# Nanobody variants against a Paenibacillus PH domain-containing protein

The surface covered by the nanobody consisted mostly of β-strands, edged by loops, on a Pleckstrin Homology (PH) domain-containing protein from Paenibacillus. It presented tyrosine and phenylalanine rings, smaller nonpolar side chains and several arginines. No binding measurements enter this account; all structures and outcomes were predicted.

Target sequence: MDHIAVLPYYRIQREVTGLAQEIEMNARTMTLYSDRIVTKYREFLITEVFDMSFRRMGDEGGFFYLHTSTGVFPYMVEIDPEPFIRIFQQVSIARLK

Starting nanobody: EVQLVESGGRLVRTGGSLRLSCAASGYISEGDVIGWFRQAPGKEREVVAAIHVGIDITWYADSVKGRFTISRDNAKNTVYLQMNSLKPEDTAVYYCARFPPGSEDTTRPQFYEYWGQGTQVTVSS

Predicted complex (target, then binder):
Amino acid sequence: MDHIAVLPYYRIQREVTGLAQEIEMNARTMTLYSDRIVTKYREFLITEVFDMSFRRMGDEGGFFYLHTSTGVFPYMVEIDPEPFIRIFQQVSIARLK
Amino acid sequence: EVQLVESGGRLVRTGGSLRLSCAASGYISEGDVIGWFRQAPGKEREVVAAIHVGIDITWYADSVKGRFTISRDNAKNTVYLQMNSLKPEDTAVYYCARFPPGSEDTTRPQFYEYWGQGTQVTVSS
């Protein structure tokens, strides 16, 4: 399977042990293929994804959103997702032809 | 730590309207999603509507689109579900829950936390 682009995102997990609270940032990958987008827990057909948007929080990172027929899915990213969004847009246009 | 309390469930007639409230007792951050779920007897808990707090984007399941409206009052730290044109198939216990920043799938209850106790909505024919 040939992937076209990847976007790293993070899951934050909170663990309380005794008197301490620990926060884990677990790296994850969103992978764009010609027909789908794959994440850790969910796969989206390209035809089900209507848009991608980004709310910047700080220098480069923030909240990235997939807008789909089944919902809006937020992901926490630490890099600018604009290159990934542009590639998705190109893939979506190509499928319409 | 966040606590969520649902209220407003009651018996209503088909075609009636009802507003549910989800009051939060802690900080709701910009990256949070507040979701309304429902569970009818013998069925799995299903997502009904969600609101993305920081960007005020809303989403609805197809079964309630056009009839239900989710909204938020920042001053009262409360999320509402306005339910219009109610049908017997809307009968369920309704729950609200928090999807924190860094969680993964807003349609799956396992990624939500701080569930309320639920409020019963019964729609009679």

Numbering is sequential along each chain and follows no antibody scheme. In the starting design, Glu30 of the binder's CDR1 loop formed a salt bridge with target Arg55. CDR2 lay over target Arg55, Tyr65 and Val72, while CDR3 reached across target Phe73 and Pro74 to Tyr9, Arg11, Tyr41 and Arg42. Each variant was made from the current lead, initially the starting design, and compared with it.

1. Incorporating glutamine in place of Ile55 and aspartate in place of Glu104 was predicted to reduce affinity sharply. Binder Ile55 had rested against target Arg55 and Tyr65, and binder Glu104 had hydrogen-bonded to target Tyr9 and touched Tyr41. The variant had no reliable pose. Either the added polarity or the shorter acid could have been responsible, and neither edit was kept.

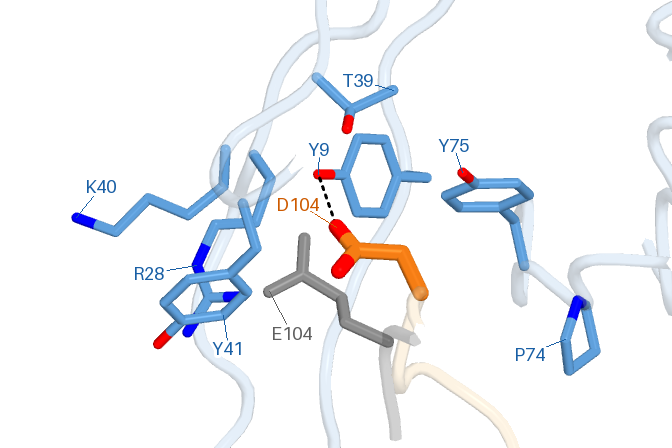
Aspartate (orange) in place of Glu104 (gray), with target residues including Tyr9, Arg28 and Tyr41 in blue. The close-ups each come from a single predicted structure, whose polar contacts are dashed; the description keeps to bonds found in a majority of the models.

2. On this prediction, aspartate in place of Glu113 would make binding much weaker. This CDR3 glutamate had no steady contact with the target, yet the variant could not be placed with confidence. The contacts did not explain the result, and the starting design remained the current lead.

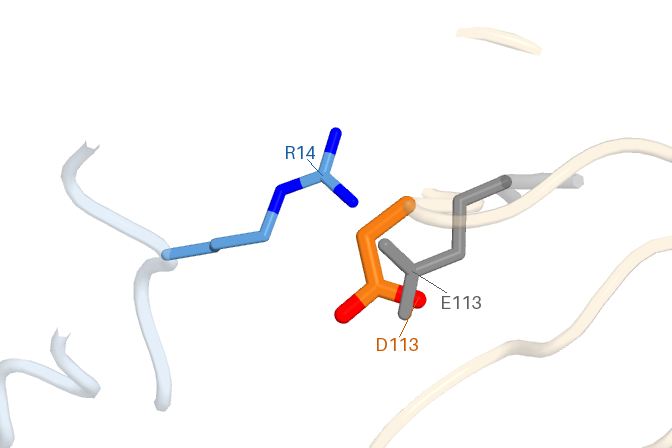
Aspartate in place of Glu113, shown with target Arg14.

3. For the variant with phenylalanine in place of His52 and valine in place of Ile55, predicted affinity improved. Binder Phe52 kept the histidine's contacts with target Val72 and Pro74 and added Tyr65, while the valine still met target Arg55 and Tyr65. Nearby, binder Ile57 gained packing against target Tyr65, His67 and Val72. A larger, less polar ring plausibly suited this hydrophobic patch, though neither edit could be credited alone. The variant became the current lead.

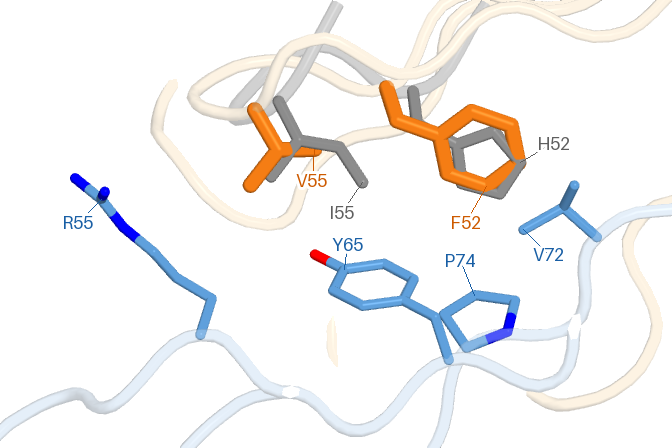
Phenylalanine in place of His52 and valine in place of Ile55, with target Arg55, Tyr65, Val72 and Pro74.

4. Introducing leucine in place of Thr107 was expected to lower affinity greatly. The threonine, in CDR3, had lain against target Phe73, and no dependable pose emerged with leucine. Although leucine often packs well on aromatic rings, this spot may have required something smaller or more polar. Threonine stayed.

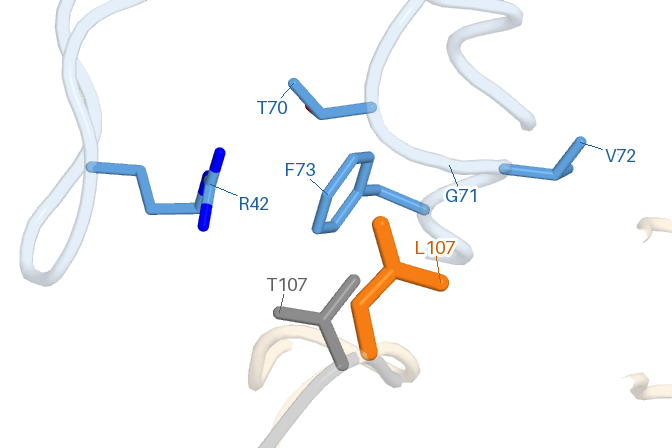
Leucine in place of Thr107, laid onto the earlier design's pose, with target Arg42, Val72 and Phe73.

5. As modelled, leucine in place of Phe111 would make binding far weaker. The CDR3 phenylalanine had packed against target Arg11 and Tyr41, whereas leucine found no lasting contact. Binder Arg108 also lost its hydrogen bond to the backbone of target Tyr41. A flat ring can lie against both arginine and tyrosine, and here it probably steadied the neighbouring stretch of loop too. The edit was dropped.

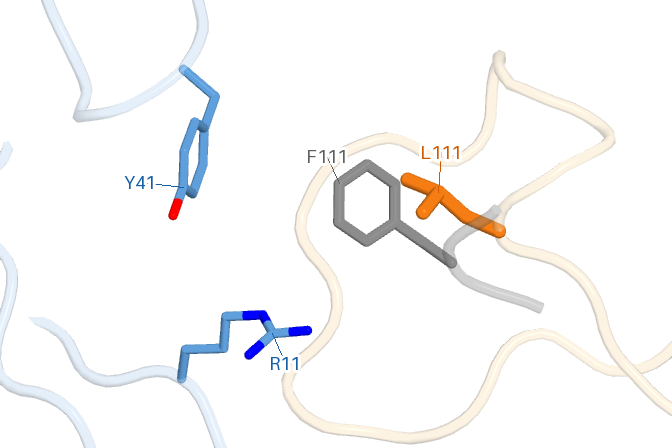
Leucine in place of Phe111, with target Arg11 and Tyr41.

6. With glycine in place of Trp59 and proline in place of Phe111, computed affinity declined steeply. Binder Trp59 had covered target Thr70, Gly71 and Val72, and binder Phe111 had met target Arg11 and Tyr41. The variant's position on the target was uncertain. It lost aromatic surfaces in both CDR2 and CDR3, and either new residue could also have altered the backbone. Neither edit was retained.

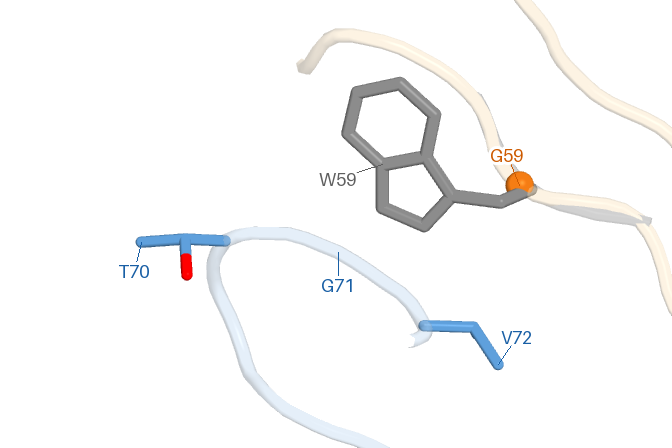
Glycine in place of Trp59, laid onto the earlier design's pose, with target Thr70, Gly71 and Val72.

7. Incorporating methionine in place of Val55 was predicted to cut affinity severely. The valine had sat against target Arg55 and Tyr65; methionine gave no trustworthy pose. Since isoleucine had made the same contacts, the position seemed to prefer a compact, β-branched side chain to a long, flexible one, even a hydrophobic one. Valine was kept.

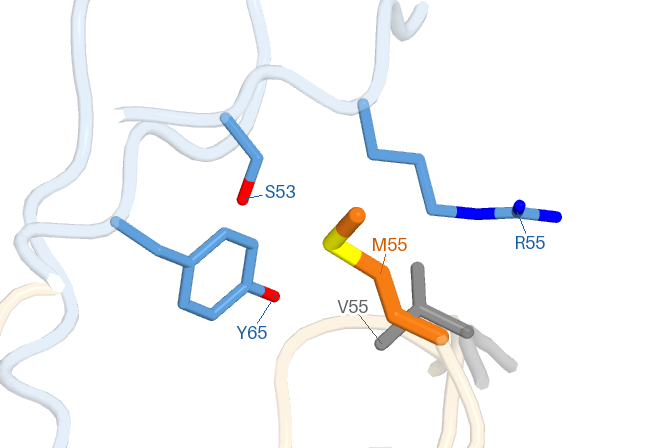
Methionine in place of Val55, with target Ser53, Arg55 and Tyr65.

8. On this prediction, valine in place of Ile57 and glutamate in place of Pro101 would make binding much weaker. Binder Ile57 had contacted target Tyr65, His67 and Val72, and binder Pro101 had leaned on target Phe63. No clear binding arrangement remained. Valine may have fallen short of the patch, or glutamate may have loosened CDR3 and brought charge against a nonpolar ring. The current lead stood.

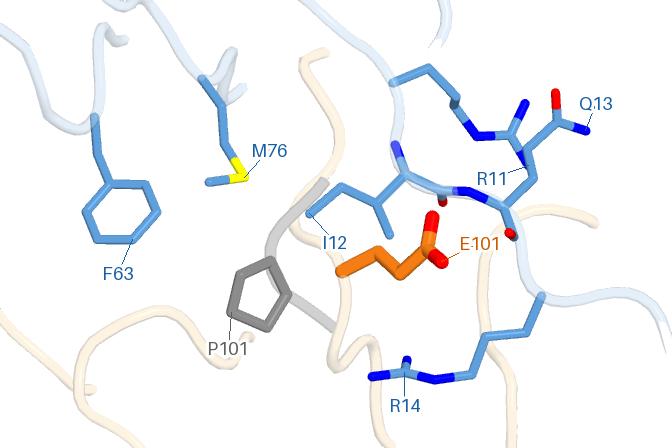
Glutamate in place of Pro101, laid onto the earlier design's pose, with target Arg11, Arg14, Phe63 and Met76.

9. For the variant with tyrosine in place of both Phe52 and Ile57, predicted affinity fell heavily. The two CDR2 residues had shared target Tyr65 and Val72, with the phenylalanine also reaching target Pro74 and the isoleucine target His67. The variant could not be positioned reliably. An extra hydroxyl, a second ring or both may have crowded this cluster, and the edits were discarded.

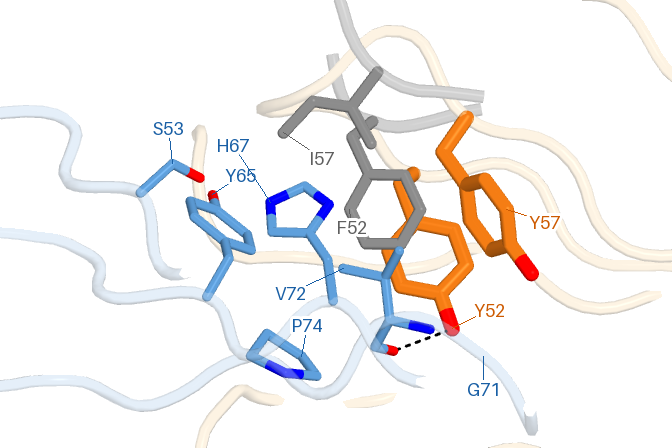
Tyrosine in place of both Phe52 and Ile57, with target Tyr65, His67, Val72 and Pro74.

10. Putting arginine in place of Gly102 was expected to reduce affinity greatly. The CDR3 glycine had formed a backbone-to-backbone hydrogen bond with target Ile12, and the variant lacked a credible pose. Glycine allows close approach and unusual backbone angles, either of which a large side chain might have prevented. It remained in the current lead.

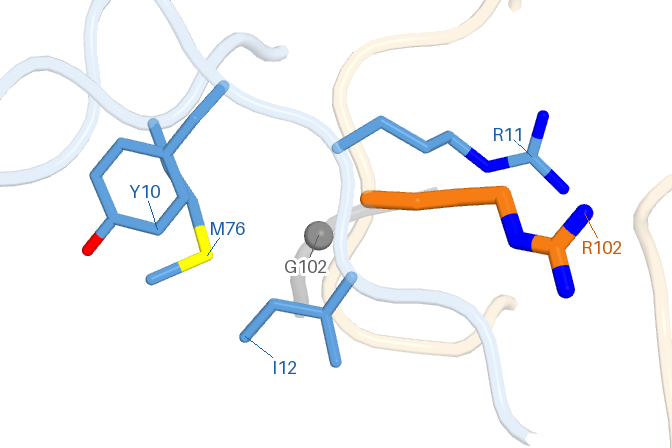
Arginine in place of Gly102, laid onto the earlier design's pose, with target Tyr10, Arg11, Ile12 and Met76.

11. As computed, alanine in place of Gly54 and isoleucine in place of Val55 would leave binding about the same. The glycine had only grazed target Arg55, whereas alanine packed against target Phe63. Isoleucine kept the valine's contact with target Tyr65 but not Arg55, and binder Ile57 lost touch with target Tyr65 and His67. Gains and losses within CDR2 apparently cancelled, and the edits were not carried forward.

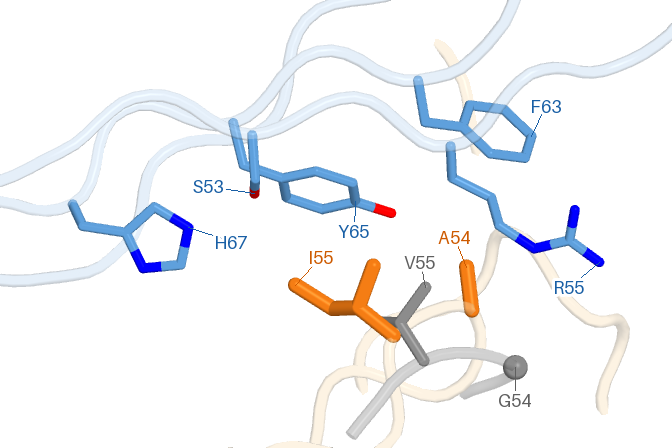
Alanine in place of Gly54 and isoleucine in place of Val55, with target Arg55, Phe63, Tyr65 and His67.

12. With aspartate in place of both Gly102 and Glu104, modelled affinity declined sharply. The glycine had bonded to the backbone of target Ile12, and the glutamate had lain against target Tyr9, Arg11 and Tyr41. No well-defined complex resulted, despite the extra negative charge near an arginine. Loss of glycine's freedom or of glutamate's reach could have accounted for this. Both edits were set aside.

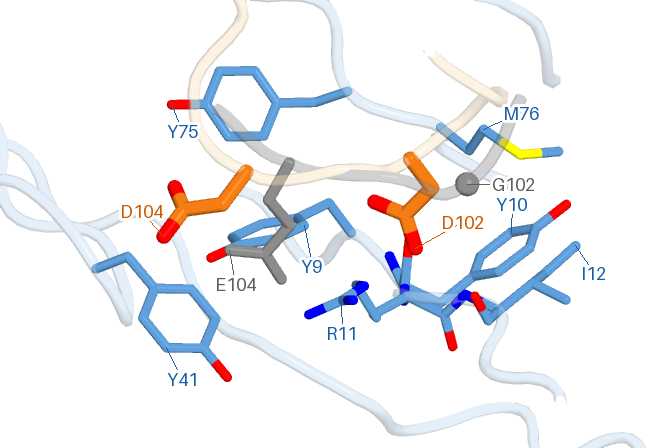
Aspartate in place of both Gly102 and Glu104, laid onto the earlier design's pose, with target Tyr9, Arg11, Ile12 and Tyr41.

13. Incorporating arginine in place of Phe111 was predicted to lower affinity by a wide margin. The ring's packing against target Arg11 and Tyr41 gave way to an uncertain pose. Repulsion from target Arg11 may have contributed, but uncharged leucine had also fared badly, which pointed to the missing aromatic ring as the common cause. Phenylalanine stayed.

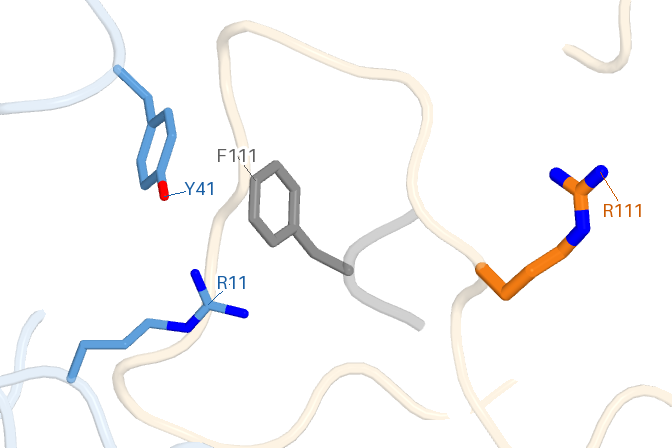
Arginine in place of Phe111, laid onto the earlier design's pose, with target Arg11 and Tyr41.

14. On this prediction, valine in place of Glu30 and aspartate in place of Glu113 would make binding stronger. Binder Glu30 had formed a salt bridge with target Arg55 and touched Met57. Valine gave up the charge pair but packed against target Arg55, Met57 and Phe63, and such nonpolar contact can outweigh an exposed salt bridge. Binder position 113 had no steady contact before or after. Because that edit alone had done poorly in variant 2, valine seemed the likelier source of the gain, although it was never tried alone. Both edits entered the current lead.

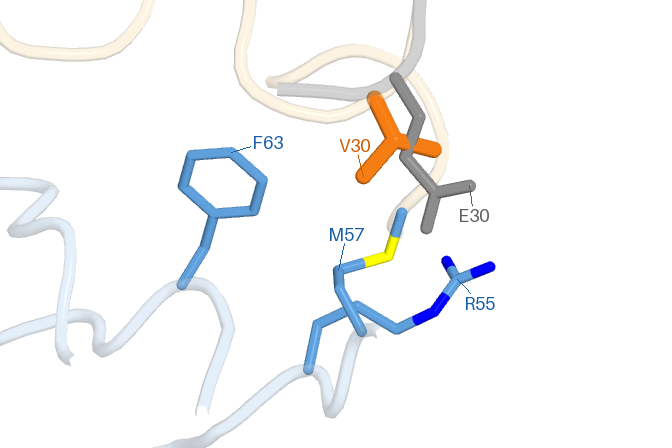
Valine in place of Glu30, with target Arg55, Met57 and Phe63.

15. For the variant with glutamine in place of Gly54 and threonine in place of Trp59, predicted affinity dropped steeply. Binder position 54 kept its backbone hydrogen bond to target Arg55. Threonine still touched target Gly71 and Val72 but, unlike tryptophan, missed Thr70. Reduced coverage was one plausible cause, though a cost from replacing the glycine could not be excluded. Neither edit was kept.

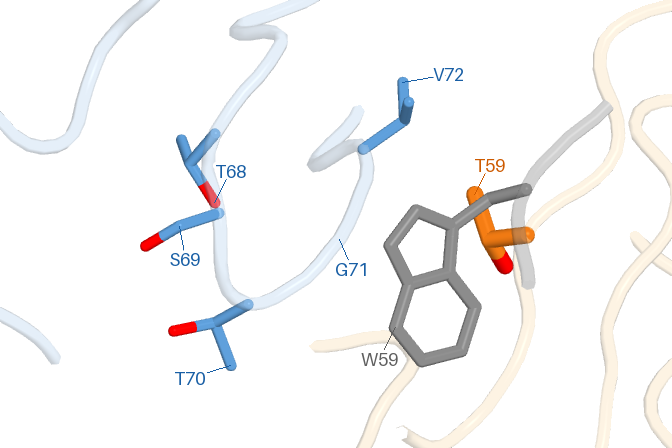
Threonine in place of Trp59, with target Thr70, Gly71 and Val72.

16. Introducing leucine in place of Phe52 and glutamate in place of Gly102 was expected to reduce affinity severely. Binder Phe52 had spanned target Tyr65, Val72 and Pro74, and the glycine had hydrogen-bonded to target Ile12. The variant found no convincing pose. Every replacement of binder Gly102 had accompanied a large decline, so the result said little about leucine itself. The current lead was unchanged.

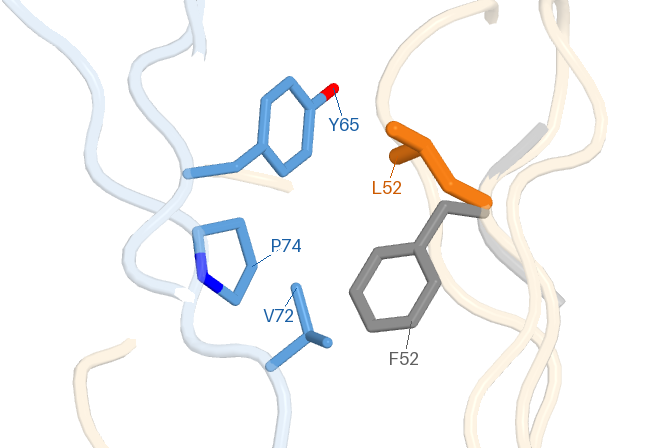
Leucine in place of Phe52, laid onto the earlier design's pose, with target Tyr65, Val72 and Pro74.

17. As modelled, methionine in place of Glu104 and tyrosine in place of Phe111 would make binding far weaker. The glutamate had hydrogen-bonded to target Tyr9 and packed among Tyr9, Tyr41 and Tyr75, while the phenylalanine had met target Arg11 and Tyr41. The new pose was too doubtful to read. Methionine offered similar length without a carboxylate, and tyrosine added a hydroxyl that might not have fitted. Either could have mattered, and both were dropped.

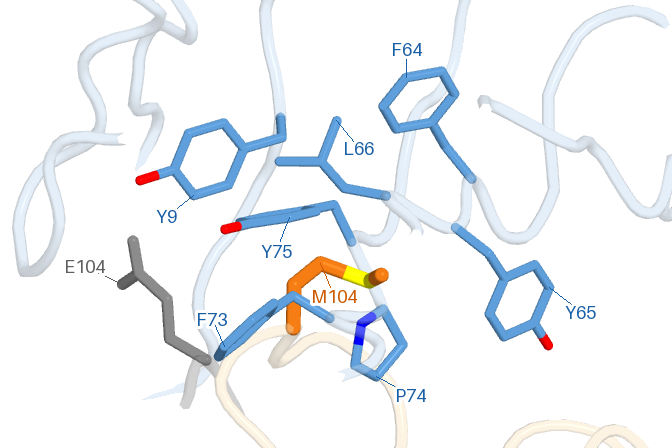
Methionine in place of Glu104, laid onto the earlier design's pose, with target Tyr9, Phe73, Pro74 and Tyr75.

18. With phenylalanine in place of Thr106, computed affinity declined greatly. This CDR3 threonine had hydrogen-bonded to the backbone of target Val72 and rested on Pro74. The variant could not be seated with confidence, probably because a bulky ring without a hydroxyl was ill-suited to lying so close to the strand. Threonine was retained.

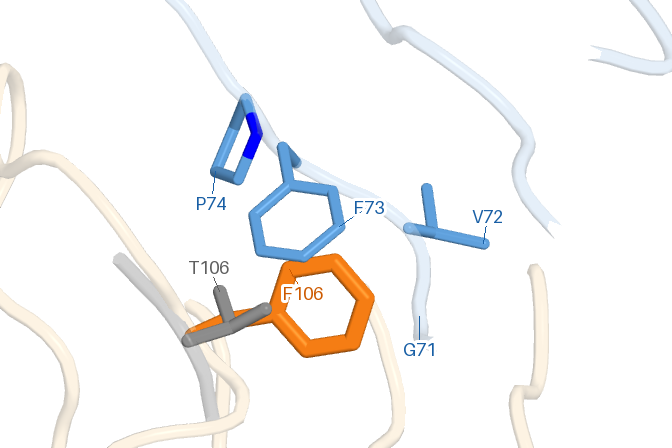
Phenylalanine in place of Thr106, laid onto the earlier design's pose, with target Gly71, Val72, Phe73 and Pro74.

19. Incorporating alanine in place of Phe99 was predicted to boost affinity. The CDR3 phenylalanine had packed against target Pro74. Alanine made no steady contact, but binder Glu104 gained a backbone-to-backbone hydrogen bond with that same proline. Meanwhile, binder Val30 lost contact with target Arg55, and binder Gly102 lost its bond to target Ile12. Removing the ring may have let CDR3 settle against the strand in a way that outweighed these losses. The edit was kept.

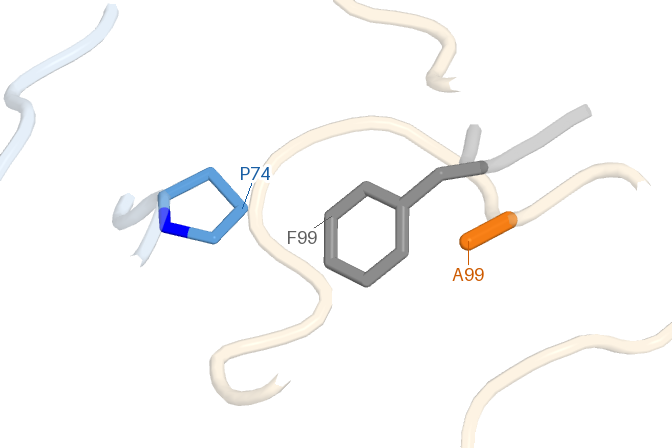
Alanine in place of Phe99, with target Pro74.

Variant 19 was the best design overall, with a confidently modelled interface and predicted binding far stronger than that of the start. It carried valine in place of Glu30, phenylalanine in place of His52, valine in place of Ile55, alanine in place of Phe99 and aspartate in place of Glu113.

Final nanobody: EVQLVESGGRLVRTGGSLRLSCAASGYISVGDVIGWFRQAPGKEREVVAAIFVGVDITWYADSVKGRFTISRDNAKNTVYLQMNSLKPEDTAVYYCARAPPGSEDTTRPQFYDYWGQGTQVTVSS

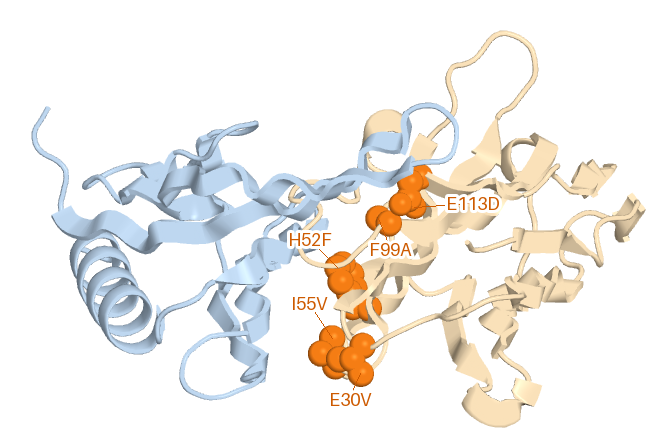
The whole final complex, with the target in pale blue, the binder in pale orange and the side chains that differ from the start as orange spheres.

Against this target, the predictions favored closely fitted nonpolar side chains in CDR1 and CDR2. Binder Phe52, Val55 and Ile57 gathered around target Tyr65, binder Val30 met target Met57 and Phe63, and the broad ring of binder Trp59 covered target Thr70 to Val72. Binder position 55 did best with a β-branched residue and position 54 with a small one, although most of these preferences rested on paired edits.

In CDR3, the predictions favored phenylalanine at 111 against target Arg11 and Tyr41, threonines at 106 and 107 along target Val72 to Pro74, glycine at 102, and alanine over phenylalanine at 99. They also supported keeping binder Glu104, though it was only ever changed alongside another residue. In the final model it hydrogen-bonded to target Tyr9 and Pro74 and formed salt bridges with target Arg11 and Arg28. Binder Pro101 lay on target Phe63, and binder Asp105, never edited, paired with target Arg42.

The predictions argued against long, flexible side chains at binder position 55, added bulk at 102, 106 or 107, and loss of the ring at 111. Greater hydrophobicity alone was not enough: the favored side chains matched the size and shape of their patch and appeared to leave CDR3 room to hydrogen-bond with the target's backbone.